# Mutating a minibinder against a Fur family regulator

An arginine stood out on one helix of the target, with aromatic, aliphatic and polar side chains of the starting binder gathered around it. The target was a ferric uptake regulator of the Fur family from Bacillota, and the binder was a 64-residue minibinder. All structures and binding outcomes here were computed, not measured.

Target sequence: MTNFEIFKEKLNNAGYKLTTQRRVVFEIINSNEGKHFSPEEIYEIVKIKHPEIGLATIYRTLKLFEKIDIVYKLNFNDGCSRFELSHVEDEAHRHHHLVCQVCGKIEEVKIDLLQDLEKIIEDEYDFSIHNHTLKFYGICSDCKNRRKKCKKETTEN

Starting binder: PTIREFAEEQGLVYAQQVDDGFDFDESLDIFLMMGENRGFDVDEFRELLLEAYDYYYYLIKINN

Predicted starting complex, target first:
Amino acid sequence: MTNFEIFKEKLNNAGYKLTTQRRVVFEIINSNEGKHFSPEEIYEIVKIKHPEIGLATIYRTLKLFEKIDIVYKLNFNDGCSRFELSHVEDEAHRHHHLVCQVCGKIEEVKIDLLQDLEKIIEDEYDFSIHNHTLKFYGICSDCKNRRKKCKKETTEN
Amino acid sequence: PTIREFAEEQGLVYAQQVDDGFDFDESLDIFLMMGENRGFDVDEFRELLLEAYDYYYYLIKINN
Repeated sequence: MTNFEIFKEKLNNAGYKLTTQRRVVFEIINSNEGKHFSPEEIYEIVKIKHPEIGLATIYRTLKLFEKIDIVYKLNFNDGCSRFELSHVEDEAHRHHHLVCQVCGKIEEVKIDLLQDLEKIIEDEYDFSIHNHTLKFYGICSDCKNRRKKCKKETTEN
Repeated sequence: PTIREFAEEQGLVYAQQVDDGFDFDESLDIFLMMGENRGFDVDEFRELLLEAYDYYYYLIKINN
């Protein structure tokens, strides 16, 4: 099944119609796999071709998609919520996120390092784990180099 | 925009959507999320948003 057909099936199973705003928002997220979108970023793209779709409608659409597991909501240290496509058939879509505390850059670690841990938890607690989230906060390569420059300059005062 | 300007702008949209049949409480959650994502104080934004909502909803209803 294509991602679009999975999306339509999730909408239909939850009793929702495929409206223009729902299709457009999904297409933006689906066409940019691996990218984490804020609602404002989606709005800026949407309004180019669909100026009738307001910011509140984008937020409402994303909250619906989160509710029925079309997207995941990701909360980062900048206080801004971002969204990523859910892949029910792909266990690897639960990647680790590296969040730079200086510039806010987000990188994905595509290896799911928690699979062995999850299996232990499932066996110990007789619990089925469907999803997890894990974020690591630190300093990206670019900011590490800039941070070293800043410390060097401060020390030479 | 300032917190007041955004709250007034979104208060109008909120009133229009509730008049169109969207649920008041569900919609409030949406608009509060919008304010939070802009870094506004949640309690201050809620107060300003609802003040604008009440004003515009009244205007919409007397014009219907």

That arginine, target R60, made hydrogen bonds with binder Q17 and S27 and lay against binder F22 and I30. The binder's second helix also covered target L55, A56, Y59 and K63. Each mutant was made from the current lead, initially the starting binder, and replaced it only if predicted to be better.

## 1. D19N

The predicted binding outlook for D19N was neutral. Neither aspartate nor asparagine at this first-helix position kept in contact with the target, so the charge probably mattered little. The current lead kept D19.

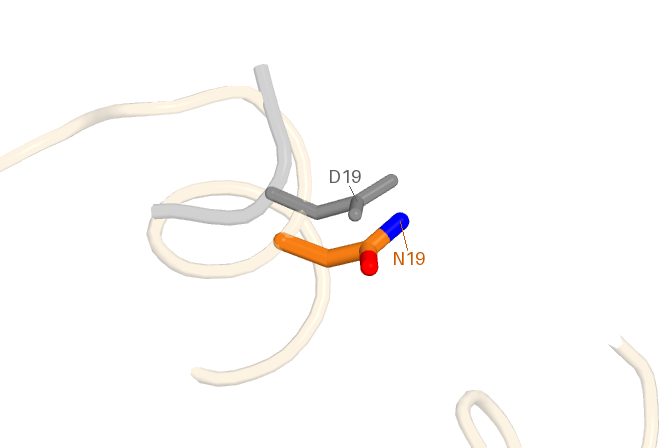
D19N, with the old side chain gray and the new one orange; target residues, blue in these close-ups, are too distant to be drawn here. The close-ups each come from a single predicted structure, whose polar contacts are dashed; the text follows the consensus of the predictions, so the two can differ.

## 2. F22D, E26S, R38K

When F22D, E26S and R38K were introduced into the current lead, predicted binding declined sharply. Binder F22 had rested on target R60 from a loop, binder R38 had only grazed target E40 and L55, and binder E26 had no lasting contact. The mutant could not be placed with confidence. I suspected the lost aromatic ring, though this combination alone could not establish that.

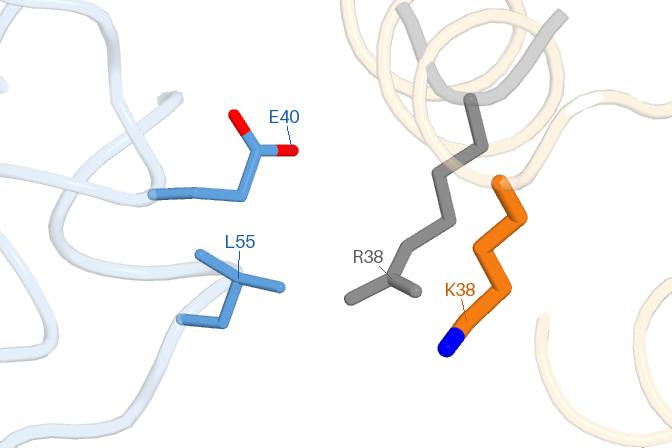
R38K, shown with target E40 and L55.

## 3. E51N

Predicted affinity for the E51N mutant stayed about the same. This third-helix position had no stable contact with the target before or after, which plausibly explained the indifference. The mutation was not carried forward.

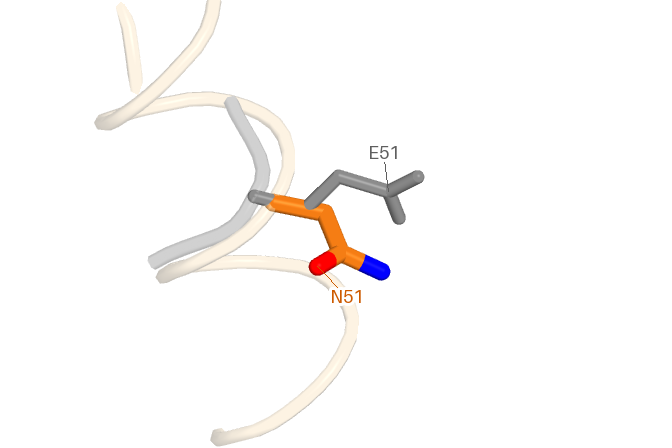
E51N, with no target residue near enough to draw.

## 4. E36R

With E36R in the binder, the complex was expected to be far less stable. Binder E36, on the second helix, had merely brushed target G79, yet the arginine mutant had no reliable binding mode. So faint a contact did not explain the loss, although reversing the charge may have had longer-range effects.

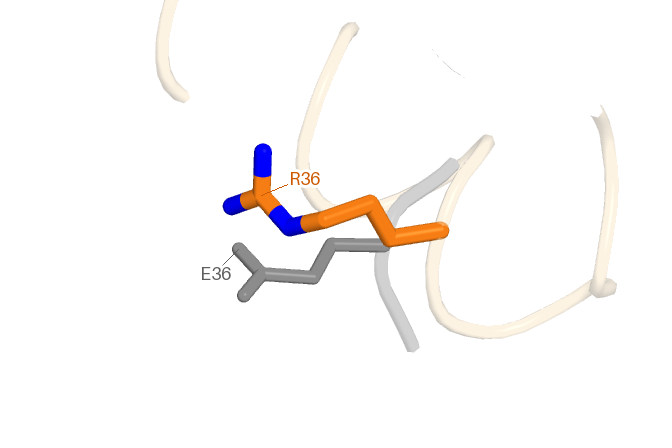
E36R, with no target residue within drawing distance.

## 5. F6A, F22L, N37M

For F6A, F22L and N37M together, the computed outlook was strongly negative. Binder F6 had lightly touched target L55, binder F22 had lain against target R60, and binder N37 had both packed against and hydrogen-bonded to target Y59. Methionine could not replace the amide's hydrogen bonding, and both aromatic rings were gone. The placement became uncertain, and the blame could not be divided.

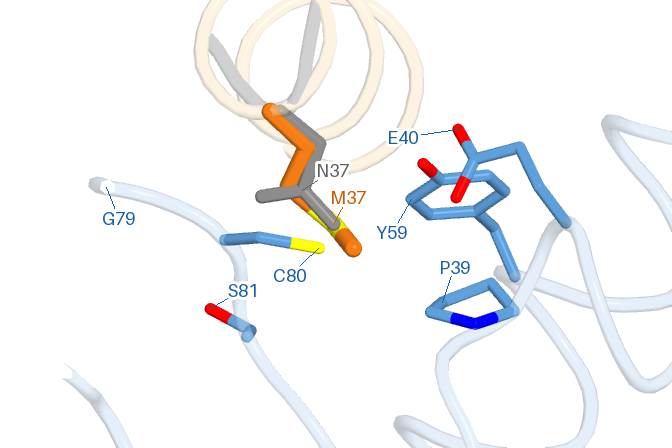
N37M laid onto the current lead's pose, with target P39, E40, Y59 and G79 to S81.

## 6. F22D

When F22D alone entered the current lead, modelled binding fell steeply. The ring against target R60 was lost, and no convincing arrangement replaced it, so this mutation was enough to cause a loss like that of mutant 2. Aspartate might seem a natural partner for arginine, but arginine also offers a flat guanidinium group and an aliphatic stem, which a ring probably covered better.

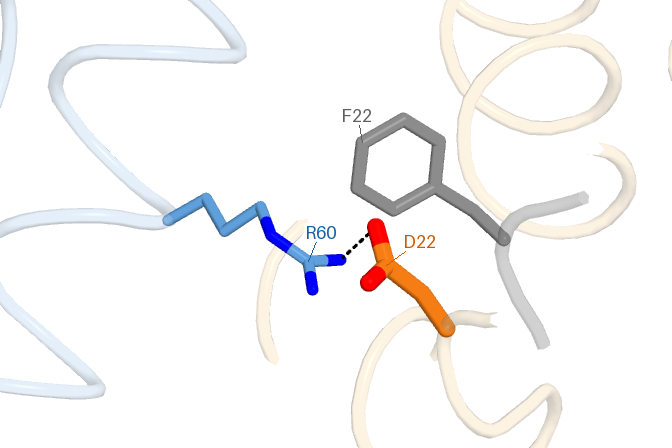
F22D, shown with target R60.

## 7. I30Q

Predicted affinity for I30Q went far down. Binder I30 had sat in the middle of the second helix's binding face, against target Y59, R60 and K63, and the mutant had no well-defined pose. The tyrosine ring and the stems of the basic residues likely formed a hydrophobic patch where a polar amide was costly to bury.

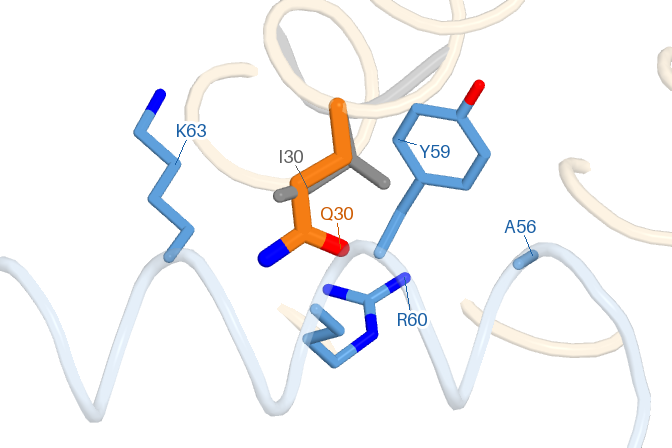
I30Q overlaid on the current lead's pose, with target A56, Y59, R60 and K63.

## 8. S27Y

Once the binder acquired S27Y, the complex was predicted to be less stable. The small hydroxyl of binder S27 had hydrogen-bonded to target R60, whereas the tyrosine mutant could not be confidently positioned. Tyrosine carries its hydroxyl much farther from the backbone, and probably could not make the same bond in the space available.

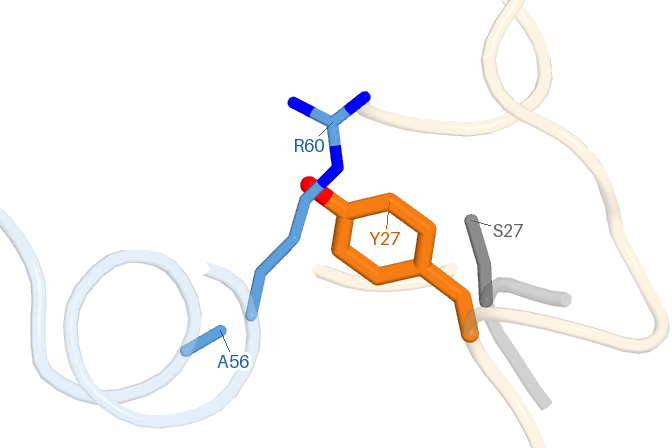
S27Y, shown with target A56 and R60.

## 9. F31M

The predicted outlook for F31M was negative. Binder F31, on the second helix, had covered target A56, and with methionine the binding mode became unclear. An alanine leaves room for a broad partner, and a flexible chain may have filled that room less well than a rigid ring.

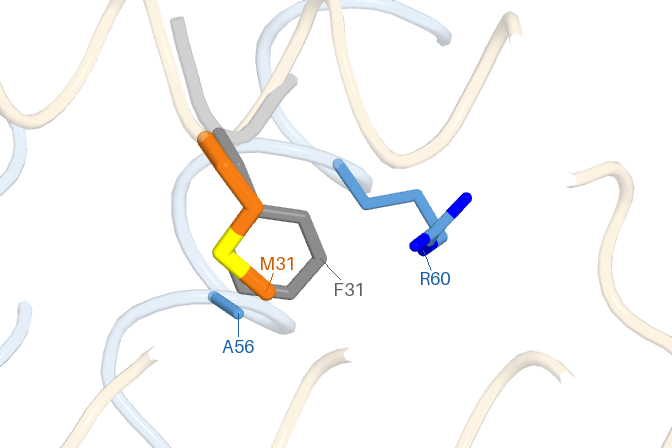
F31M, shown with target A56 and R60.

## 10. M33R, M34A, N37T

When M33R, M34A and N37T were introduced, computed binding declined greatly. All the original side chains had met target Y59, and binder M34 had also reached target L55 and A56. No dependable pose remained. Adding charge, removing hydrophobic bulk and shortening a hydrogen-bonding side chain presumably dismantled the packing around the tyrosine, though their separate effects were unresolved.

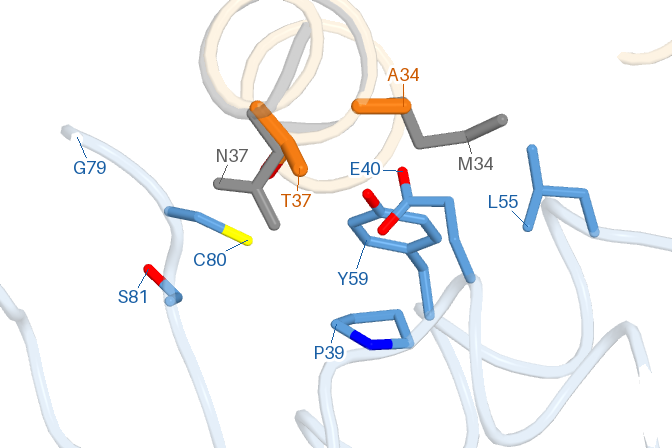
N37T and M34A laid onto the current lead's pose, with target residues including L55, Y59 and S81.

## 11. M34I

Predicted affinity for M34I dropped sharply. Binder M34 had stretched across target L55, A56 and Y59, while the isoleucine mutant found no clear seat. Hydrophobicity alone was apparently insufficient. Isoleucine is shorter and branches beside the backbone, so it probably lacked methionine's reach and flexibility.

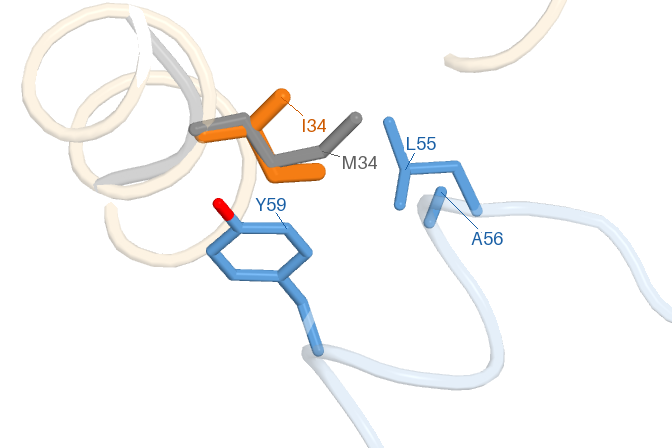
M34I overlaid on the current lead's pose, with target L55, A56 and Y59.

## 12. S27W, D29E, R38K

With S27W, D29E and R38K, the modelled complex was much less stable. Binder S27 had bonded to target R60, binder D29 had formed a salt bridge with target K63, and binder R38 had been peripheral. The mutant's contacts could not be trusted. D29E and R38K preserved charge, making the bulky tryptophan my first suspect, in keeping with S27Y, but it was not tested alone.

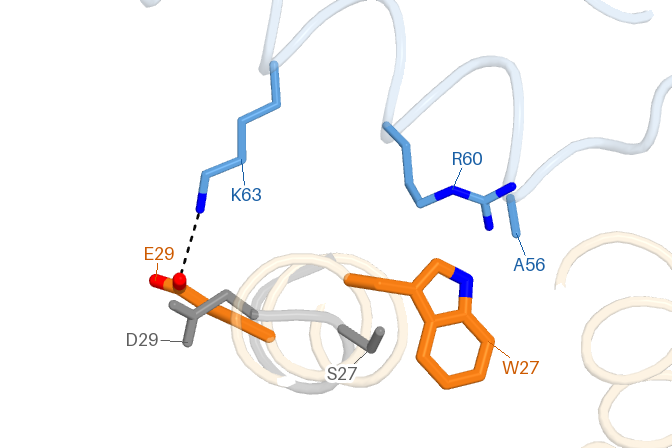
D29E and S27W, shown with target A56, R60 and K63.

## 13. F31M, M33Y, R38Y

The computed outlook for F31M, M33Y and R38Y was very poor. Binder F31 had met target A56, binder M33 had met target Y59, and binder R38 had skimmed target E40 and L55. The new placement was unreliable. Since F31M had already been harmful alone, the result said little about either tyrosine individually.

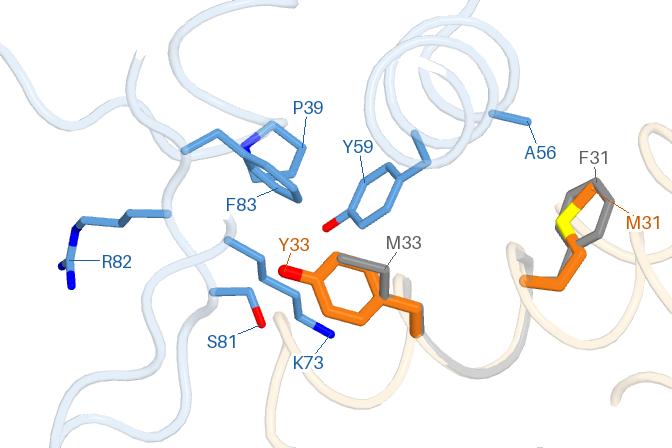
M33Y and F31M laid onto the current lead's pose, with target residues including A56, Y59, S81 and F83.

## 14. S27E, F31Y, N37V

When S27E, F31Y and N37V went into the current lead, predicted binding declined steeply. The original residues had engaged target R60, A56 and Y59, respectively, and no trustworthy pose survived. Valine could not supply the side-chain hydrogen bond to target Y59, while the longer glutamate and the added ring hydroxyl may have fitted poorly. Any of these could have contributed.

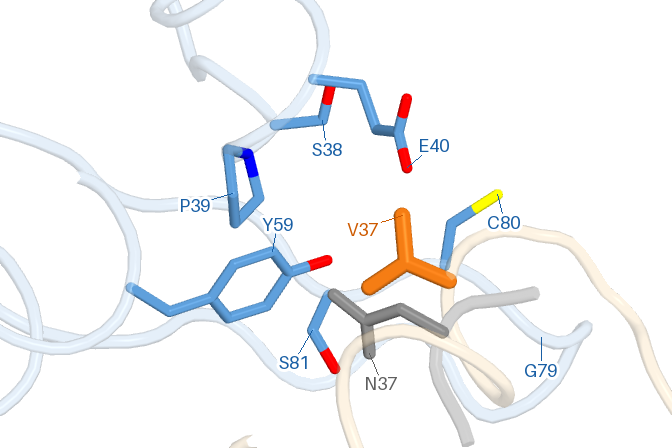
N37V, shown with target S38 to E40, Y59 and G79 to S81.

## 15. F22V

Predicted affinity for F22V went down heavily. With the ring against target R60 gone, the binder again lacked a settled position. A small hydrophobic residue had now failed as aspartate had, suggesting that this loop position needed the size or flat face of phenylalanine. The starting binder remained the current lead.

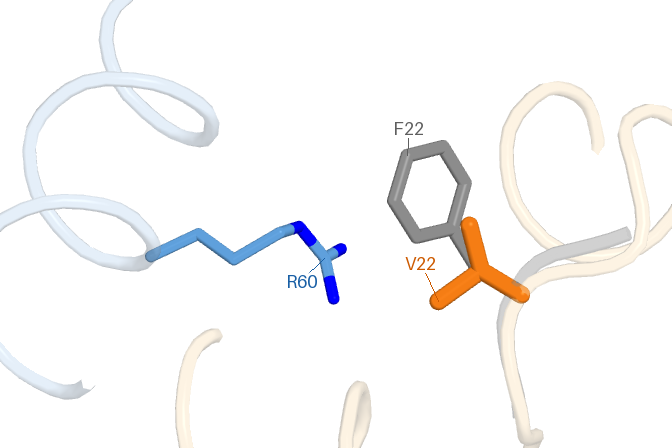
F22V overlaid on the current lead's pose, with target R60.

## 16. M33W, N37D, V42I

Once the binder acquired M33W, N37D and V42I, the complex was predicted to be far more stable, and this mutant became the current lead. Where binder M33 had packed only against target Y59, W33 also reached target K63, S81 and F83, and hydrogen-bonded to S81. Binder D37 kept the asparagine's packing and hydrogen bond with target Y59 and added bonds to target S81, including its backbone. Binder R38, itself unchanged, gained a salt bridge with target E40. Position 42, on the binder's third helix, made no persistent contact as either valine or isoleucine.

The interface had thus spread from the target helix onto a nearby loop and strand. An indole offers a broad surface and a hydrogen-bond donor, and a carboxylate readily accepts bonds from hydroxyls and backbone amides, so both seemed suited to this patch. The mutations arrived together, however, and none could be credited alone.

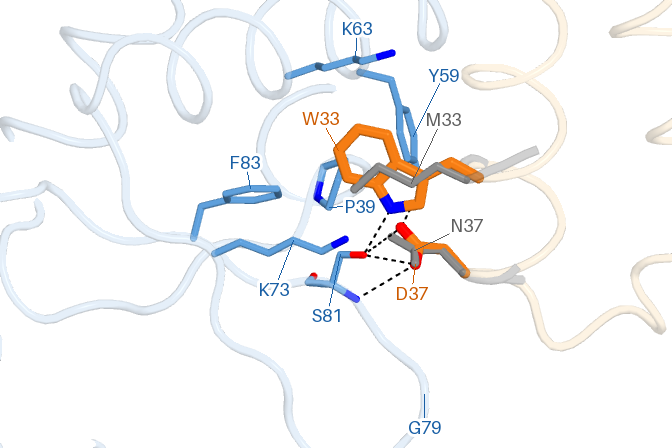
N37D and M33W, shown with target residues including Y59, K63, S81 and F83.

## 17. F31A

Against the new lead, the predicted outlook for F31A was strongly negative. Alanine lost the contact that binder F31 had made with target A56, and neighboring binder I30 lost its packing against target Y59. The ring therefore appeared to help seat the helix as well as cover its own patch. The current lead kept F31.

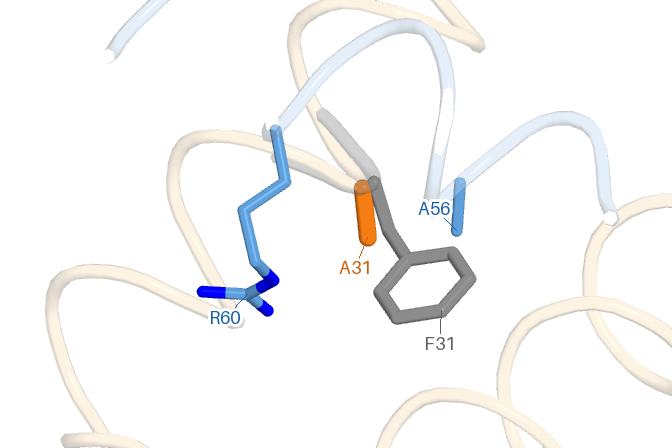
F31A, shown with target A56 and R60.

## 18. E47R

When E47R was introduced into the current lead, predicted binding improved, and the mutation was kept. Neither glutamate nor arginine at this third-helix position made a sustained contact with the target, so the contacts did not explain the gain. An effect on overall charge or on the binder's own fold was possible.

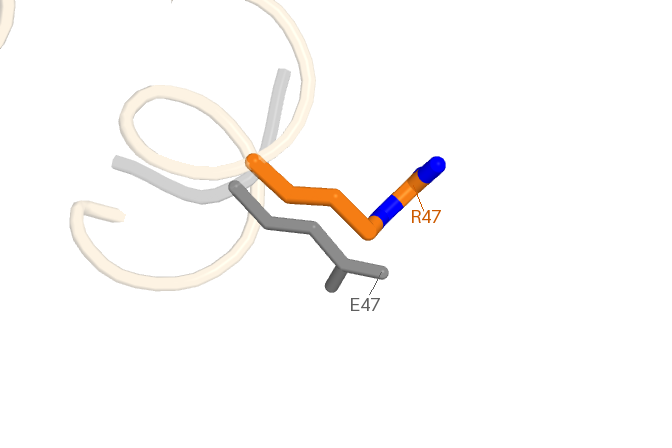
E47R, with no target residue close enough to appear.

## The final design and what the target favored

The best design was mutant 18, which carried M33W, N37D, V42I and E47R and was predicted to bind far better than the start, with a confidently modelled interface.

Final binder: PTIREFAEEQGLVYAQQVDDGFDFDESLDIFLWMGEDRGFDIDEFRRLLLEAYDYYYYLIKINN

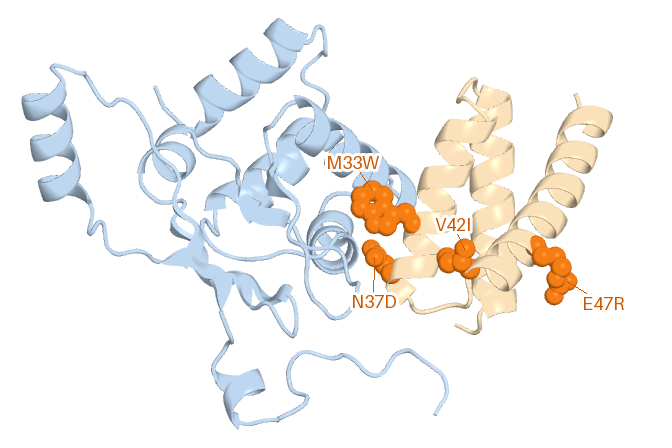
The final complex, with the target pale blue, the binder pale orange and the side chains that differ from the start as orange spheres.

Around target R60, the predictions favored an aromatic ring at binder position 22 and a small hydrogen-bonding residue at 27, accompanied by binder Q17, which was never varied. Along the same target helix they favored hydrophobic side chains of particular shapes: isoleucine at 30 against target Y59, R60 and K63, phenylalanine at 31 over target A56, and unbranched methionine at 34 across target L55, A56 and Y59. Binder F6 also packed against target L55 in the final model, whereas the starting salt bridge from binder D29 was no longer among the contacts.

Toward target Y59, S81 and F83, the favored combination included a large aromatic donor at binder position 33 and a short carboxylate at 37, with binder R38 paired to target E40. Away from the contacts, arginine was preferred to glutamate at binder position 47. The predictions argued against removing the binder's rings at 22 or 31, adding bulk at 27, making 30 polar, putting a branched isoleucine at 34 or reversing the charge at 36.